The starting design is a nanobody of 118 residues, and it has no well-defined resting place on its target, an ASCH domain-containing protein from the Terrabacteria group. Every structure here is computed, and every verdict on binding comes from evaluating those modelled interfaces, with nothing measured.

Target sequence: MIISERTAQFGWEDDDGRGMRIIRMIMDGSKTATCSPMFSYTEDELAEIYANKDQIVTVIDKDERPWCNIRMLDVFETPFGDPDPRLVSGEGAGEDAEKFRQDHRLEWKDWFEEQGYALTEQMMLVAEVFELVEVAE

Starting nanobody: QVQLQESGGGLVQAGGSLRLSCAASGTLRIINGMGWYRQAPGKEREFVATITRRGRTKYADSVKGRFTISRDNAKNTVYLQMNSLKPEDTAVYYCAVRILVARIRTYWGQGTQVTVSS

This is the structural model for those sequences.
Amino acid sequence: MIISERTAQFGWEDDDGRGMRIIRMIMDGSKTATCSPMFSYTEDELAEIYANKDQIVTVIDKDERPWCNIRMLDVFETPFGDPDPRLVSGEGAGEDAEKFRQDHRLEWKDWFEEQGYALTEQMMLVAEVFELVEVAE
Amino acid sequence: QVQLQESGGGLVQAGGSLRLSCAASGTLRIINGMGWYRQAPGKEREFVATITRRGRTKYADSVKGRFTISRDNAKNTVYLQMNSLKPEDTAVYYCAVRILVARIRTYWGQGTQVTVSS
């Protein structure tokens, strides 16, 4: 597999294997989108994320070990309260936007509480939609 | 924007000690991981130490037993206590922080020079 200079990193030191579960879902095709709150990006990071559109991106783990290549099909903004269907289905919620919202409320609960932020329906997300190209051998 | 301010570098004799600090400020975020890397002239940047939000540490073999990483989560500040310094520890030391929301993003400081004289 050819390693791209463009990367997407998943996982962290205390994540109980969550990062690798996400990477495996990408590799098995069950995860085709990801998102973050827009406020969590700097201006330079947003520019970098949007520049990945139509590019090959290498998925890496917390130790920068490459696992697969994806093609970034689209990058866009969508409100948490009315999320784009491609994001909802790509995150494994099918057509169920409420399941998508409930999953992310649980996923981000501790992070938002520690920051003092409220996860509201008006909050904008940056969504990335992608397809698997190649798995590392 | 996340801004990293490193301090504590300088010139020290072999066998001496220094304490580096790095404070993160800017956009409010949970700092999931904090660490130190170093780069000597003509060499690749190398890992020194990391600490997770829960306090779990890792060290490069070359610094184990001599360096201690710690953090103050309330101040978003990471510290590196460097004891028994050797001339081969001479490098620019970079603070790094990792922010996790959906995926990891790493932010780097500008670096602080540590020079260990023989």

Residues are numbered sequentially along each chain, not by an antibody scheme. Each round makes one or more swaps in the running best, which at first is the starting design.

## Round 1: positions 98 and 107

Arg98Trp and Tyr107Asn go into the nanobody's third binding loop, CDR3, and predicted binding is weaker than that of the running best. One swap trades a positive charge for a large ring, and the other trades a ring for a small amide. Neither design settles into a reliable pose, so contacts cannot explain the decline, and neither swap can be blamed alone. Both are dropped.

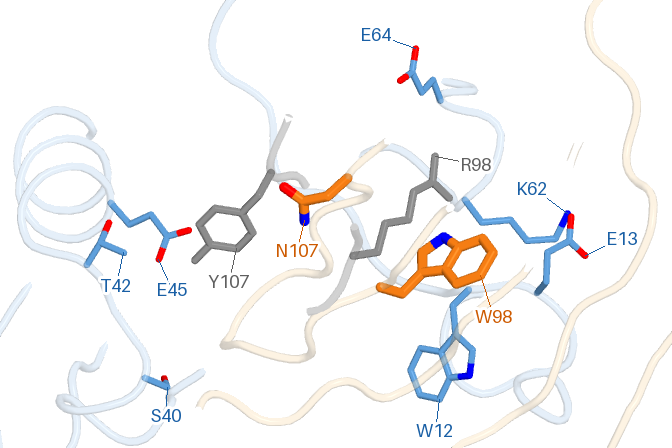
Arg98Trp and Tyr107Asn are shown with target residues including Trp12, Glu45 and Lys62, with old side chains in gray, new ones in orange and the target's residues in blue. Only one of the repeated predictions is pictured each time, with dashes for its possible hydrogen bonds; the description keeps to bonds found in a majority of the models.

## Round 2: positions 54 and 104

With Arg54His in CDR2 and Ile104Trp in CDR3, the variant is predicted to be about as good a binder as the running best. It does have a pose we can read. His54 lies against the target's Glu114 and hydrogen bonds to it. Trp104 pairs its backbone with that of the target's Gln9 and rests on Phe10 and Trp12. Plausible contacts do not by themselves make a better design, and the pair is not kept.

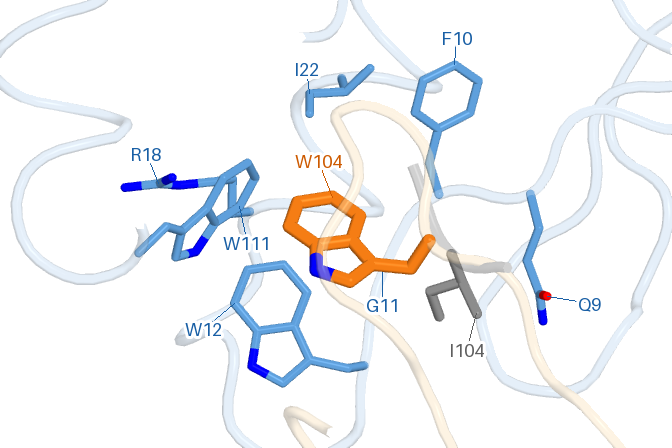
Ile104Trp is shown with the target's Gln9, Phe10, Gly11 and Trp12.

## Round 3: position 53

Arg53Gln, in CDR2, comes out roughly equivalent to the running best in predicted binding. The swap removes a charge but keeps a fairly long polar side chain, which packs against Glu114 on a target helix. Arg53 has no dependable placement to compare with, so we cannot say what is given up. The arginine stays.

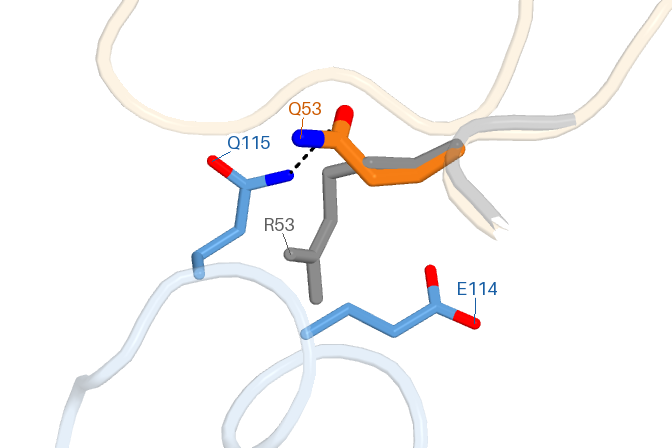
Arg53Gln is shown near the target's Glu114 and Gln115, with the old binder laid onto the new pose.

## Round 4: positions 29 and 105

Arg29Tyr in CDR1 and Arg105Leu in CDR3, placed together in the running best, shift predicted binding unfavorably. Both replace a charged side chain with a more hydrophobic one. The pose is uncertain before and after, which leaves the cause unexplained and the two effects inseparable. Neither swap is carried forward.

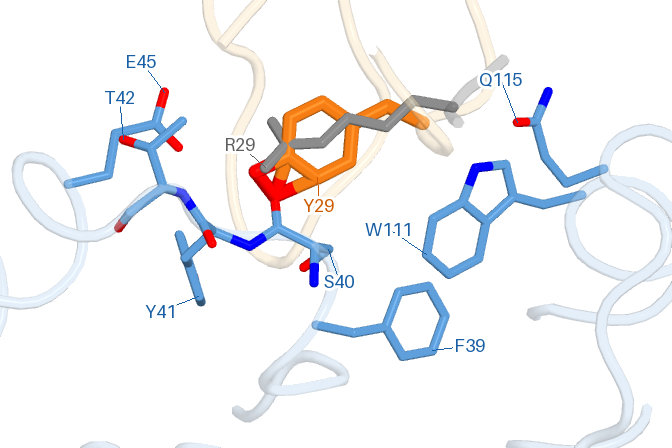
Arg29Tyr is shown with target residues including Phe39, Ser40, Trp111 and Gln115.

## Round 5: position 105

Arg105Trp has an essentially neutral effect on predicted binding. Tryptophan offers a broad surface for packing, but this design still finds no consistent position on the target. A neutral result in that setting says little about what the site prefers. Arg105 remains.

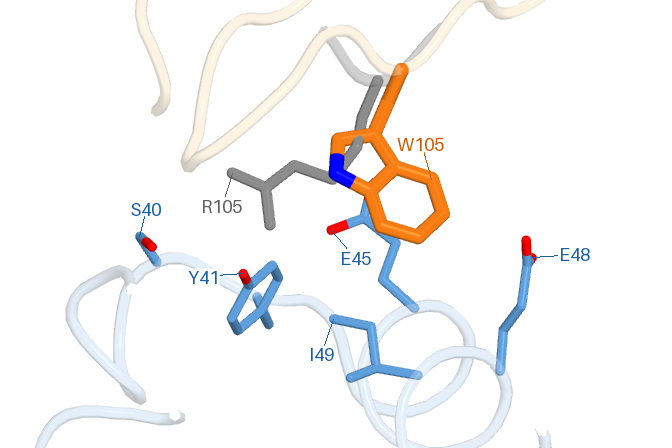
Arg105Trp is shown with the target's Tyr41, Glu45, Glu48 and Ile49.

## Round 6: position 98

With Arg98Val in place, the target is predicted to be engaged about as well as by the running best. A long, charged CDR3 side chain becomes short and branched, yet neither version has a pose firm enough to interpret. The swap is not adopted.

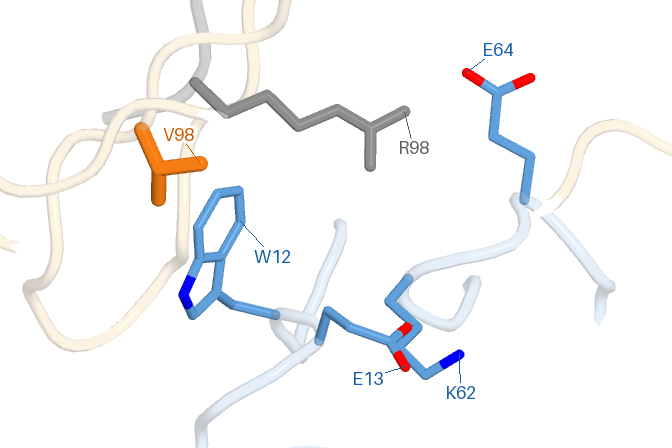
Arg98Val is shown with the target's Trp12, Glu13, Lys62 and Glu64.

## Round 7: position 30

The Ile30Met variant, altered in CDR1, has predicted binding on par with that of the running best. Methionine keeps the position hydrophobic while making it longer and more flexible. The placement remains unresolved, and the starting design is still the running best.

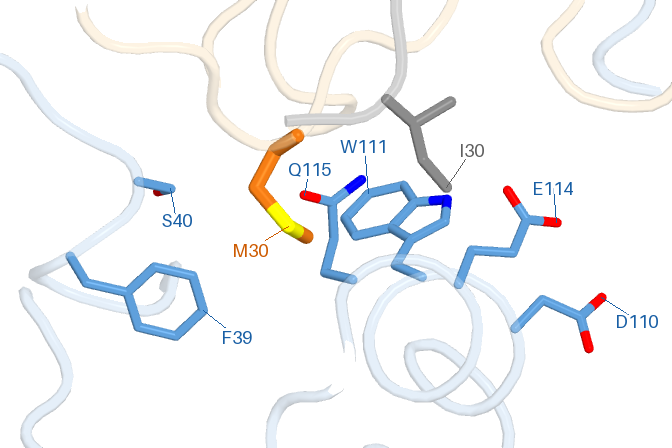
Ile30Met is shown with target residues including Phe39, Ser40, Trp111 and Gln115.

## Round 8: position 29

The Arg29His variant is predicted to be a better binder than the running best. Where Arg29 has no settled location, His29 in CDR1 packs against the target's Tyr117 and hydrogen bonds to it, while its backbone bonds to Gln115.

Histidine is a compact ring with polar nitrogens, so it can offer a tyrosine both a flat surface and a hydrogen bond partner. That combination may help to seat CDR1. The ring tried here earlier, tyrosine, came with a second swap and gives no clean comparison. His29 is carried forward.

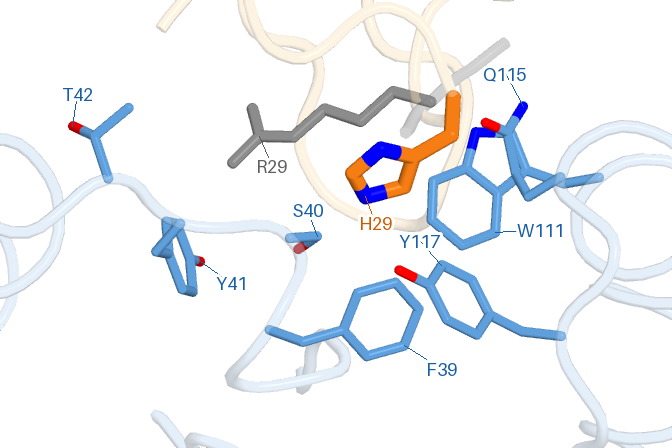
Arg29His is shown with target residues including Phe39, Trp111, Gln115 and Tyr117.

## Round 9: positions 30 and 99

Ile30Phe in CDR1 together with Ile99Arg in CDR3 gives stronger predicted binding than the running best. Ile30 packs on the target's Trp111 and makes a backbone hydrogen bond to Gln115. Phe30 lacks that bond but spreads across Phe39, Ser40 and Trp111, a largely aromatic patch that should suit a phenyl ring. Ile99 only grazes Trp111, whereas Arg99 forms a salt bridge with Glu45 and hydrogen bonds to the backbone of Ser40.

Other contacts rearrange too. The nanobody's Val101 moves from the target's Trp111 to Ser40, Thr27 meets Thr42, and Asn32 meets Trp12, while Arg53 and Arg103 stop packing on Glu114 and Glu128, respectively. This round cannot divide the credit between the swaps, and both are kept.

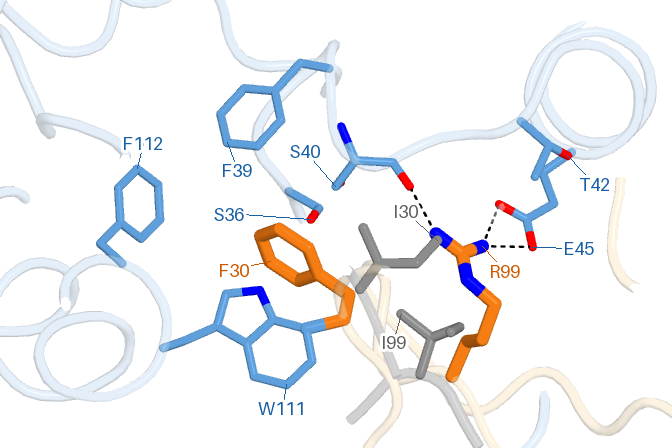
Ile30Phe and Ile99Arg are shown with target residues including Phe39, Ser40, Glu45 and Trp111.

## Round 10: position 99

Arg99Leu, placed in the running best, shifts predicted binding sharply for the worse. Leucine can neither pair with the target's Glu45 nor donate a side-chain hydrogen bond to the Ser40 backbone, and it finds no lasting contact in exchange. Nearby, the nanobody's Val101 loses the target's Tyr41, and Ala102 loses a backbone hydrogen bond to Thr34. Contacts gained in CDR1, His29 with Tyr117 and Phe30 with Phe112, do not compensate.

Because only one residue changes, this is good evidence that arginine matters here, probably through its reach and positive charge. Arg99 stays.

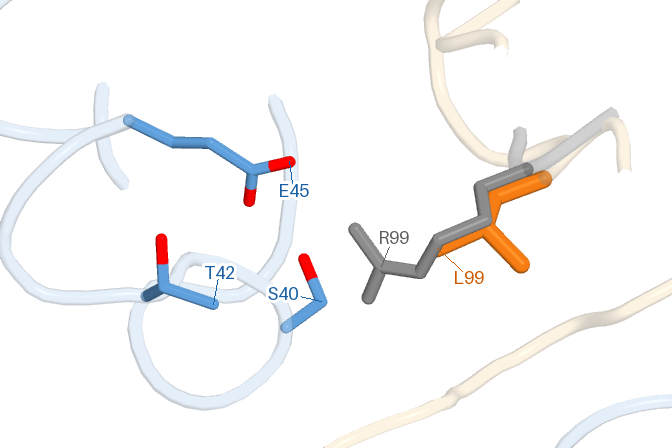
Arg99Leu is shown with the target's Ser40, Thr42 and Glu45.

## Round 11: position 105

Arg105Phe is favorable for predicted binding. Arg105, in CDR3, lies against the target's Glu45 and forms a salt bridge with Glu48. Phe105 gives up the bridge, keeps the packing on Glu45 and adds Tyr41. Elsewhere, the nanobody's Arg98 gains packing on the target's Lys62, and Arg103 loses its hydrogen bond to the Thr7 backbone.

Surface salt bridges compete with water, so a ring nestled against a tyrosine may be worth more. Tryptophan brought no gain here and leucine was part of a losing pair, but both were tried in a design without a settled pose. They cannot tell us whether phenylalanine is uniquely suited. Phe105 joins the running best.

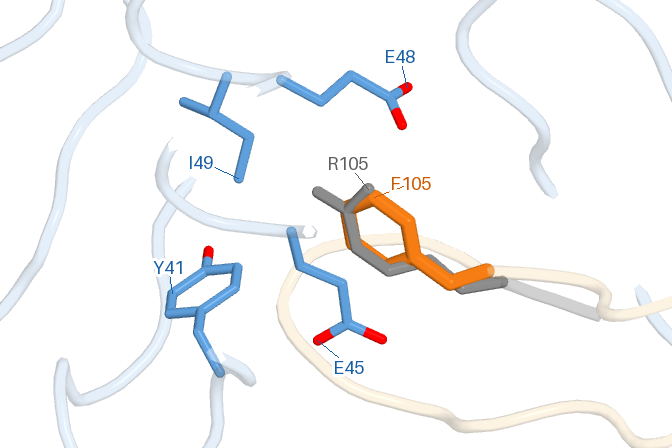
Arg105Phe is shown with the target's Tyr41, Glu45, Glu48 and Ile49.

## Round 12: positions 31 and 32

With Ile31Leu and Asn32Gln in CDR1, the target is predicted to be engaged about as well as by the running best. Both swaps are conservative. Ile31 brushes the target's Trp111 and Gln115, and Leu31 brushes only Trp111. Gln32 packs on Trp12 just as Asn32 does. The nanobody's Val101 picks up the target's Ser36, while Gln1 loses a hydrogen bond to Asp44 and Arg98 loses its packing on Lys62. These small exchanges appear to balance, and the pair is set aside.

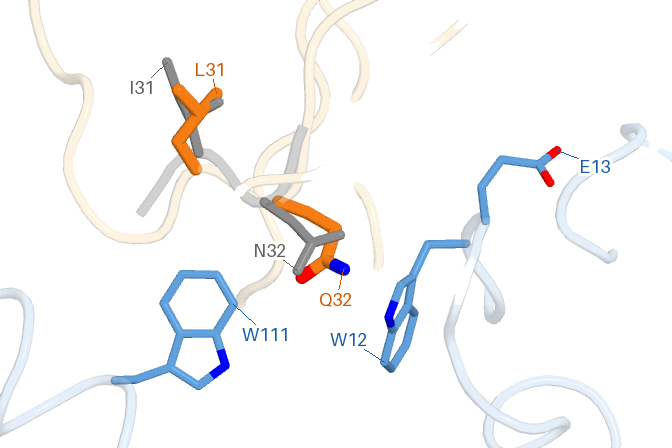
Asn32Gln and Ile31Leu are shown with the target's Trp12, Glu13 and Trp111.

## Round 13: position 98

Arg98Val returns in the current design, and its predicted binding is weaker than that of the running best. Arg98 now packs against Lys62, in a target loop, and hydrogen bonds to its backbone. Both residues are positive, but an arginine can still donate to a backbone carbonyl. Valine is short and nonpolar and holds no steady contact.

The same swap was neutral in round 6, presumably because there was no established interface for it to disturb. The value of a residue depends on the design around it. Arg98 is retained.

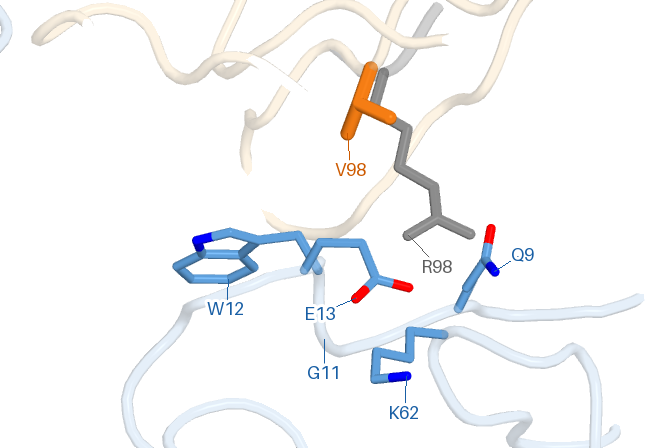
Arg98Val is shown with target residues including Trp12, Glu13 and Lys62.

## Round 14: position 104

The Ile104His variant is predicted to be a far worse binder than the running best. Ile104, in CDR3, pairs backbone to backbone with Gln9 on a target strand and packs on Gln9 and Trp12. His104 preserves the pairing and the Trp12 contact, exchanges packing on Gln9 for Phe10 and Gly11, and hydrogen bonds to the Gly11 backbone. In CDR2, Arg53 loses the target's Trp111 while Arg56 gains Asp14.

These contacts do not account for so large a drop. One possibility is that a polar ring fits this site less well than a branched hydrocarbon. The swap is rejected.

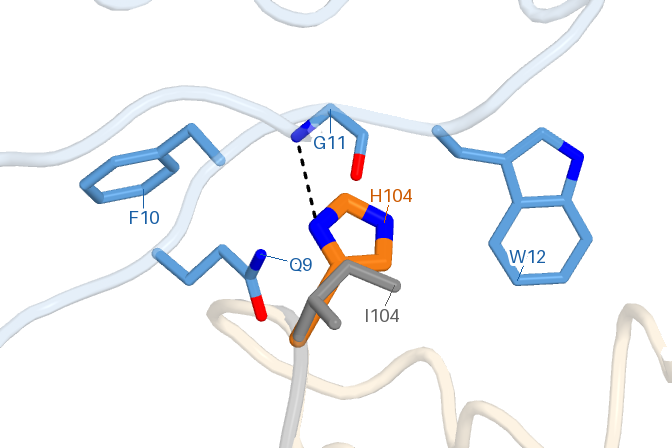
Ile104His is shown with the target's Gln9, Phe10, Gly11 and Trp12.

## Round 15: position 104

Ile104Tyr is far weaker than the running best in predicted binding. Tyr104 keeps isoleucine's backbone pairing with the target's Gln9 and lies along the whole stretch from Gln9 to Trp12. The nanobody's Arg103 regains its bond to the target's Thr7 backbone, while Leu100 loses Trp12.

Again the contacts alone do not explain the loss, though a ring may sit awkwardly in the established pose. Tryptophan showed no net penalty in round 2, but it came with another swap and was compared with a design that had no defined pose. Ile104 stays.

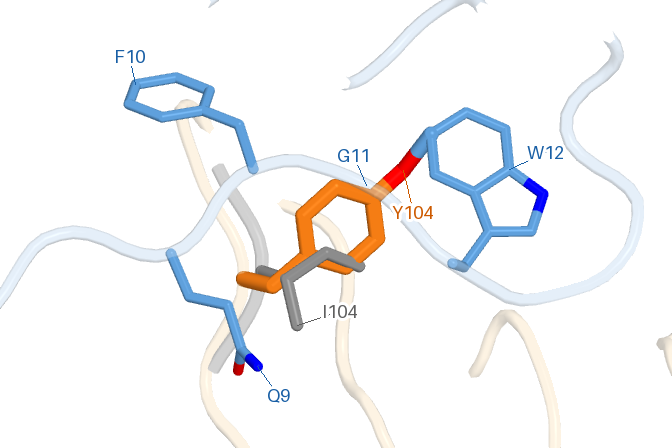
Ile104Tyr is shown with the target's Gln9, Phe10, Gly11 and Trp12.

## Round 16: position 104

Ile104Ser shifts predicted binding unfavorably, though less severely than histidine or tyrosine. Ser104 keeps the backbone pairing and packing with the target's Gln9 and adds a hydrogen bond to the Gly11 backbone, but it no longer packs on Trp12. The nanobody's framework residues Phe47 and Lys58 also lose contact with the target's Glu13.

All three single swaps preserve the backbone pairing, so that pairing is not sufficient. The likely preference is for a medium-sized nonpolar side chain against Trp12, and isoleucine is kept.

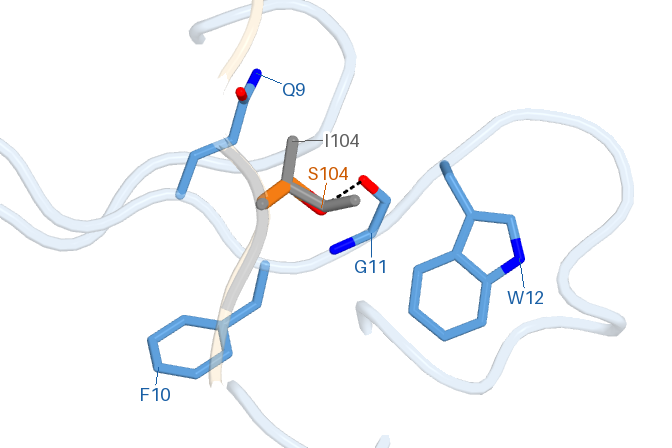
Ile104Ser is shown with the target's Gln9, Phe10, Gly11 and Trp12.

## Round 17: position 100

Leu100Gly is strongly favorable for predicted binding. Leu100, in CDR3, packs on the target's Trp12 and makes a backbone hydrogen bond to Trp111, whereas Gly100 only skims Trp111. The gains appear elsewhere: the nanobody's His29 packs on the target's Phe39, Asn32 packs on Trp111, and Arg56 hydrogen bonds to the Asp14 backbone. Val101 leaves Ser40 and Tyr41, and Lys58 loses its salt bridge with Glu13.

Glycine has no side chain and allows backbone angles that other residues resist. It may relieve crowding near the target's tryptophans, or let CDR3 bend so that the other loops settle more closely. Gly100 is carried forward.

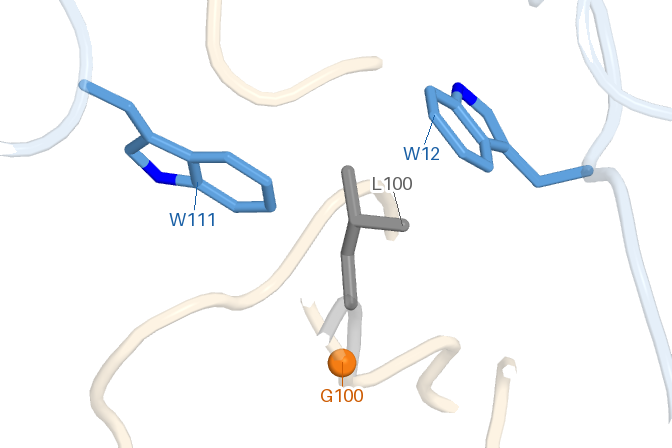
Leu100Gly is shown with the target's Trp12 and Trp111.

## Round 18: position 103

With Arg103Ser in CDR3, the target is predicted to be engaged about as well as by the running best. Arg103 hydrogen bonds to the target's Thr7 backbone, packs on Ala8, Phe10 and Glu128, and forms a salt bridge with Glu128. Ser103 keeps only Phe10, and the neighboring Ile104 loses its packing on the target's Gly11.

The contacts do not explain why this costs so little. Perhaps the price of immobilizing arginine and stripping away its water offsets what it gains. The swap is not adopted.

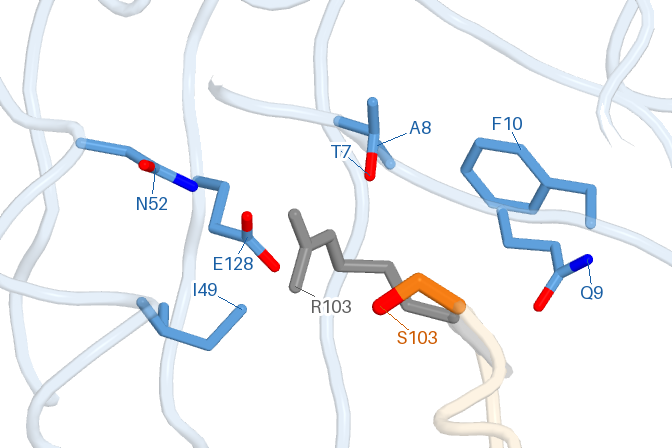
Arg103Ser is shown with target residues including Thr7, Ala8, Phe10 and Glu128.

## What this target wants

The best design overall is the one from round 17, carrying Arg29His, Ile30Phe, Ile99Arg, Leu100Gly and Arg105Phe. It is predicted to bind far better than the start, and its modelled interface is well defined.

Final nanobody: QVQLQESGGGLVQAGGSLRLSCAASGTLHFINGMGWYRQAPGKEREFVATITRRGRTKYADSVKGRFTISRDNAKNTVYLQMNSLKPEDTAVYYCAVRRGVARIFTYWGQGTQVTVSS

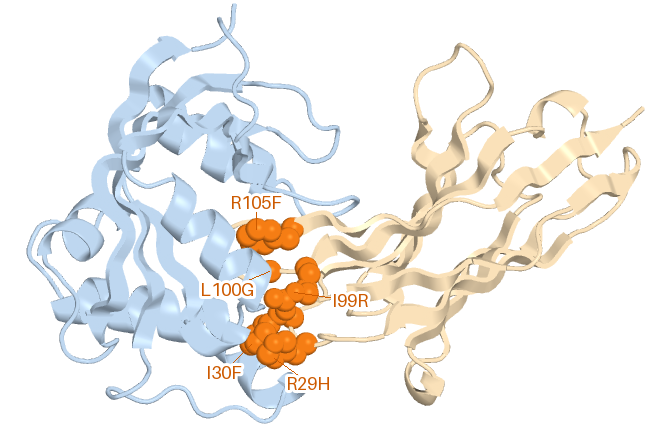
The whole final complex is shown with the target in pale blue, the binder in pale orange and the side chains that differ from the start as orange spheres.

In CDR3, the predictions favor arginine at 99 to reach the target's Glu45 and Ser40 backbone, and arginine at 98 to reach the Lys62 backbone. They favor glycine over leucine at 100, isoleucine at 104 against the stretch from Gln9 to Trp12, and phenylalanine at 105 against Tyr41, Glu45 and Ile49. Position 103 accepts serine despite its arginine's extensive contacts.

In CDR1, they favor histidine at 29, beside the target's Phe39 and Tyr117. Phe30 sits on the aromatic patch of Phe39, Trp111 and Tyr117, although its contribution is never isolated. In CDR2, Arg53, Arg54 and Arg56 form salt bridges with an acidic surface made up of the target's Glu114, Asp110, Asp14 and Asp16, but none is tested in the established pose.

The predictions argue against replacing the arginines at 98 and 99 with aliphatic side chains, and against histidine, tyrosine or serine at 104. Overall, they favor positive charge at particular sites, well-fitted packing on the target's aromatic residues, and a residue with no side chain at 100, with extra contacts no guarantee of a better design.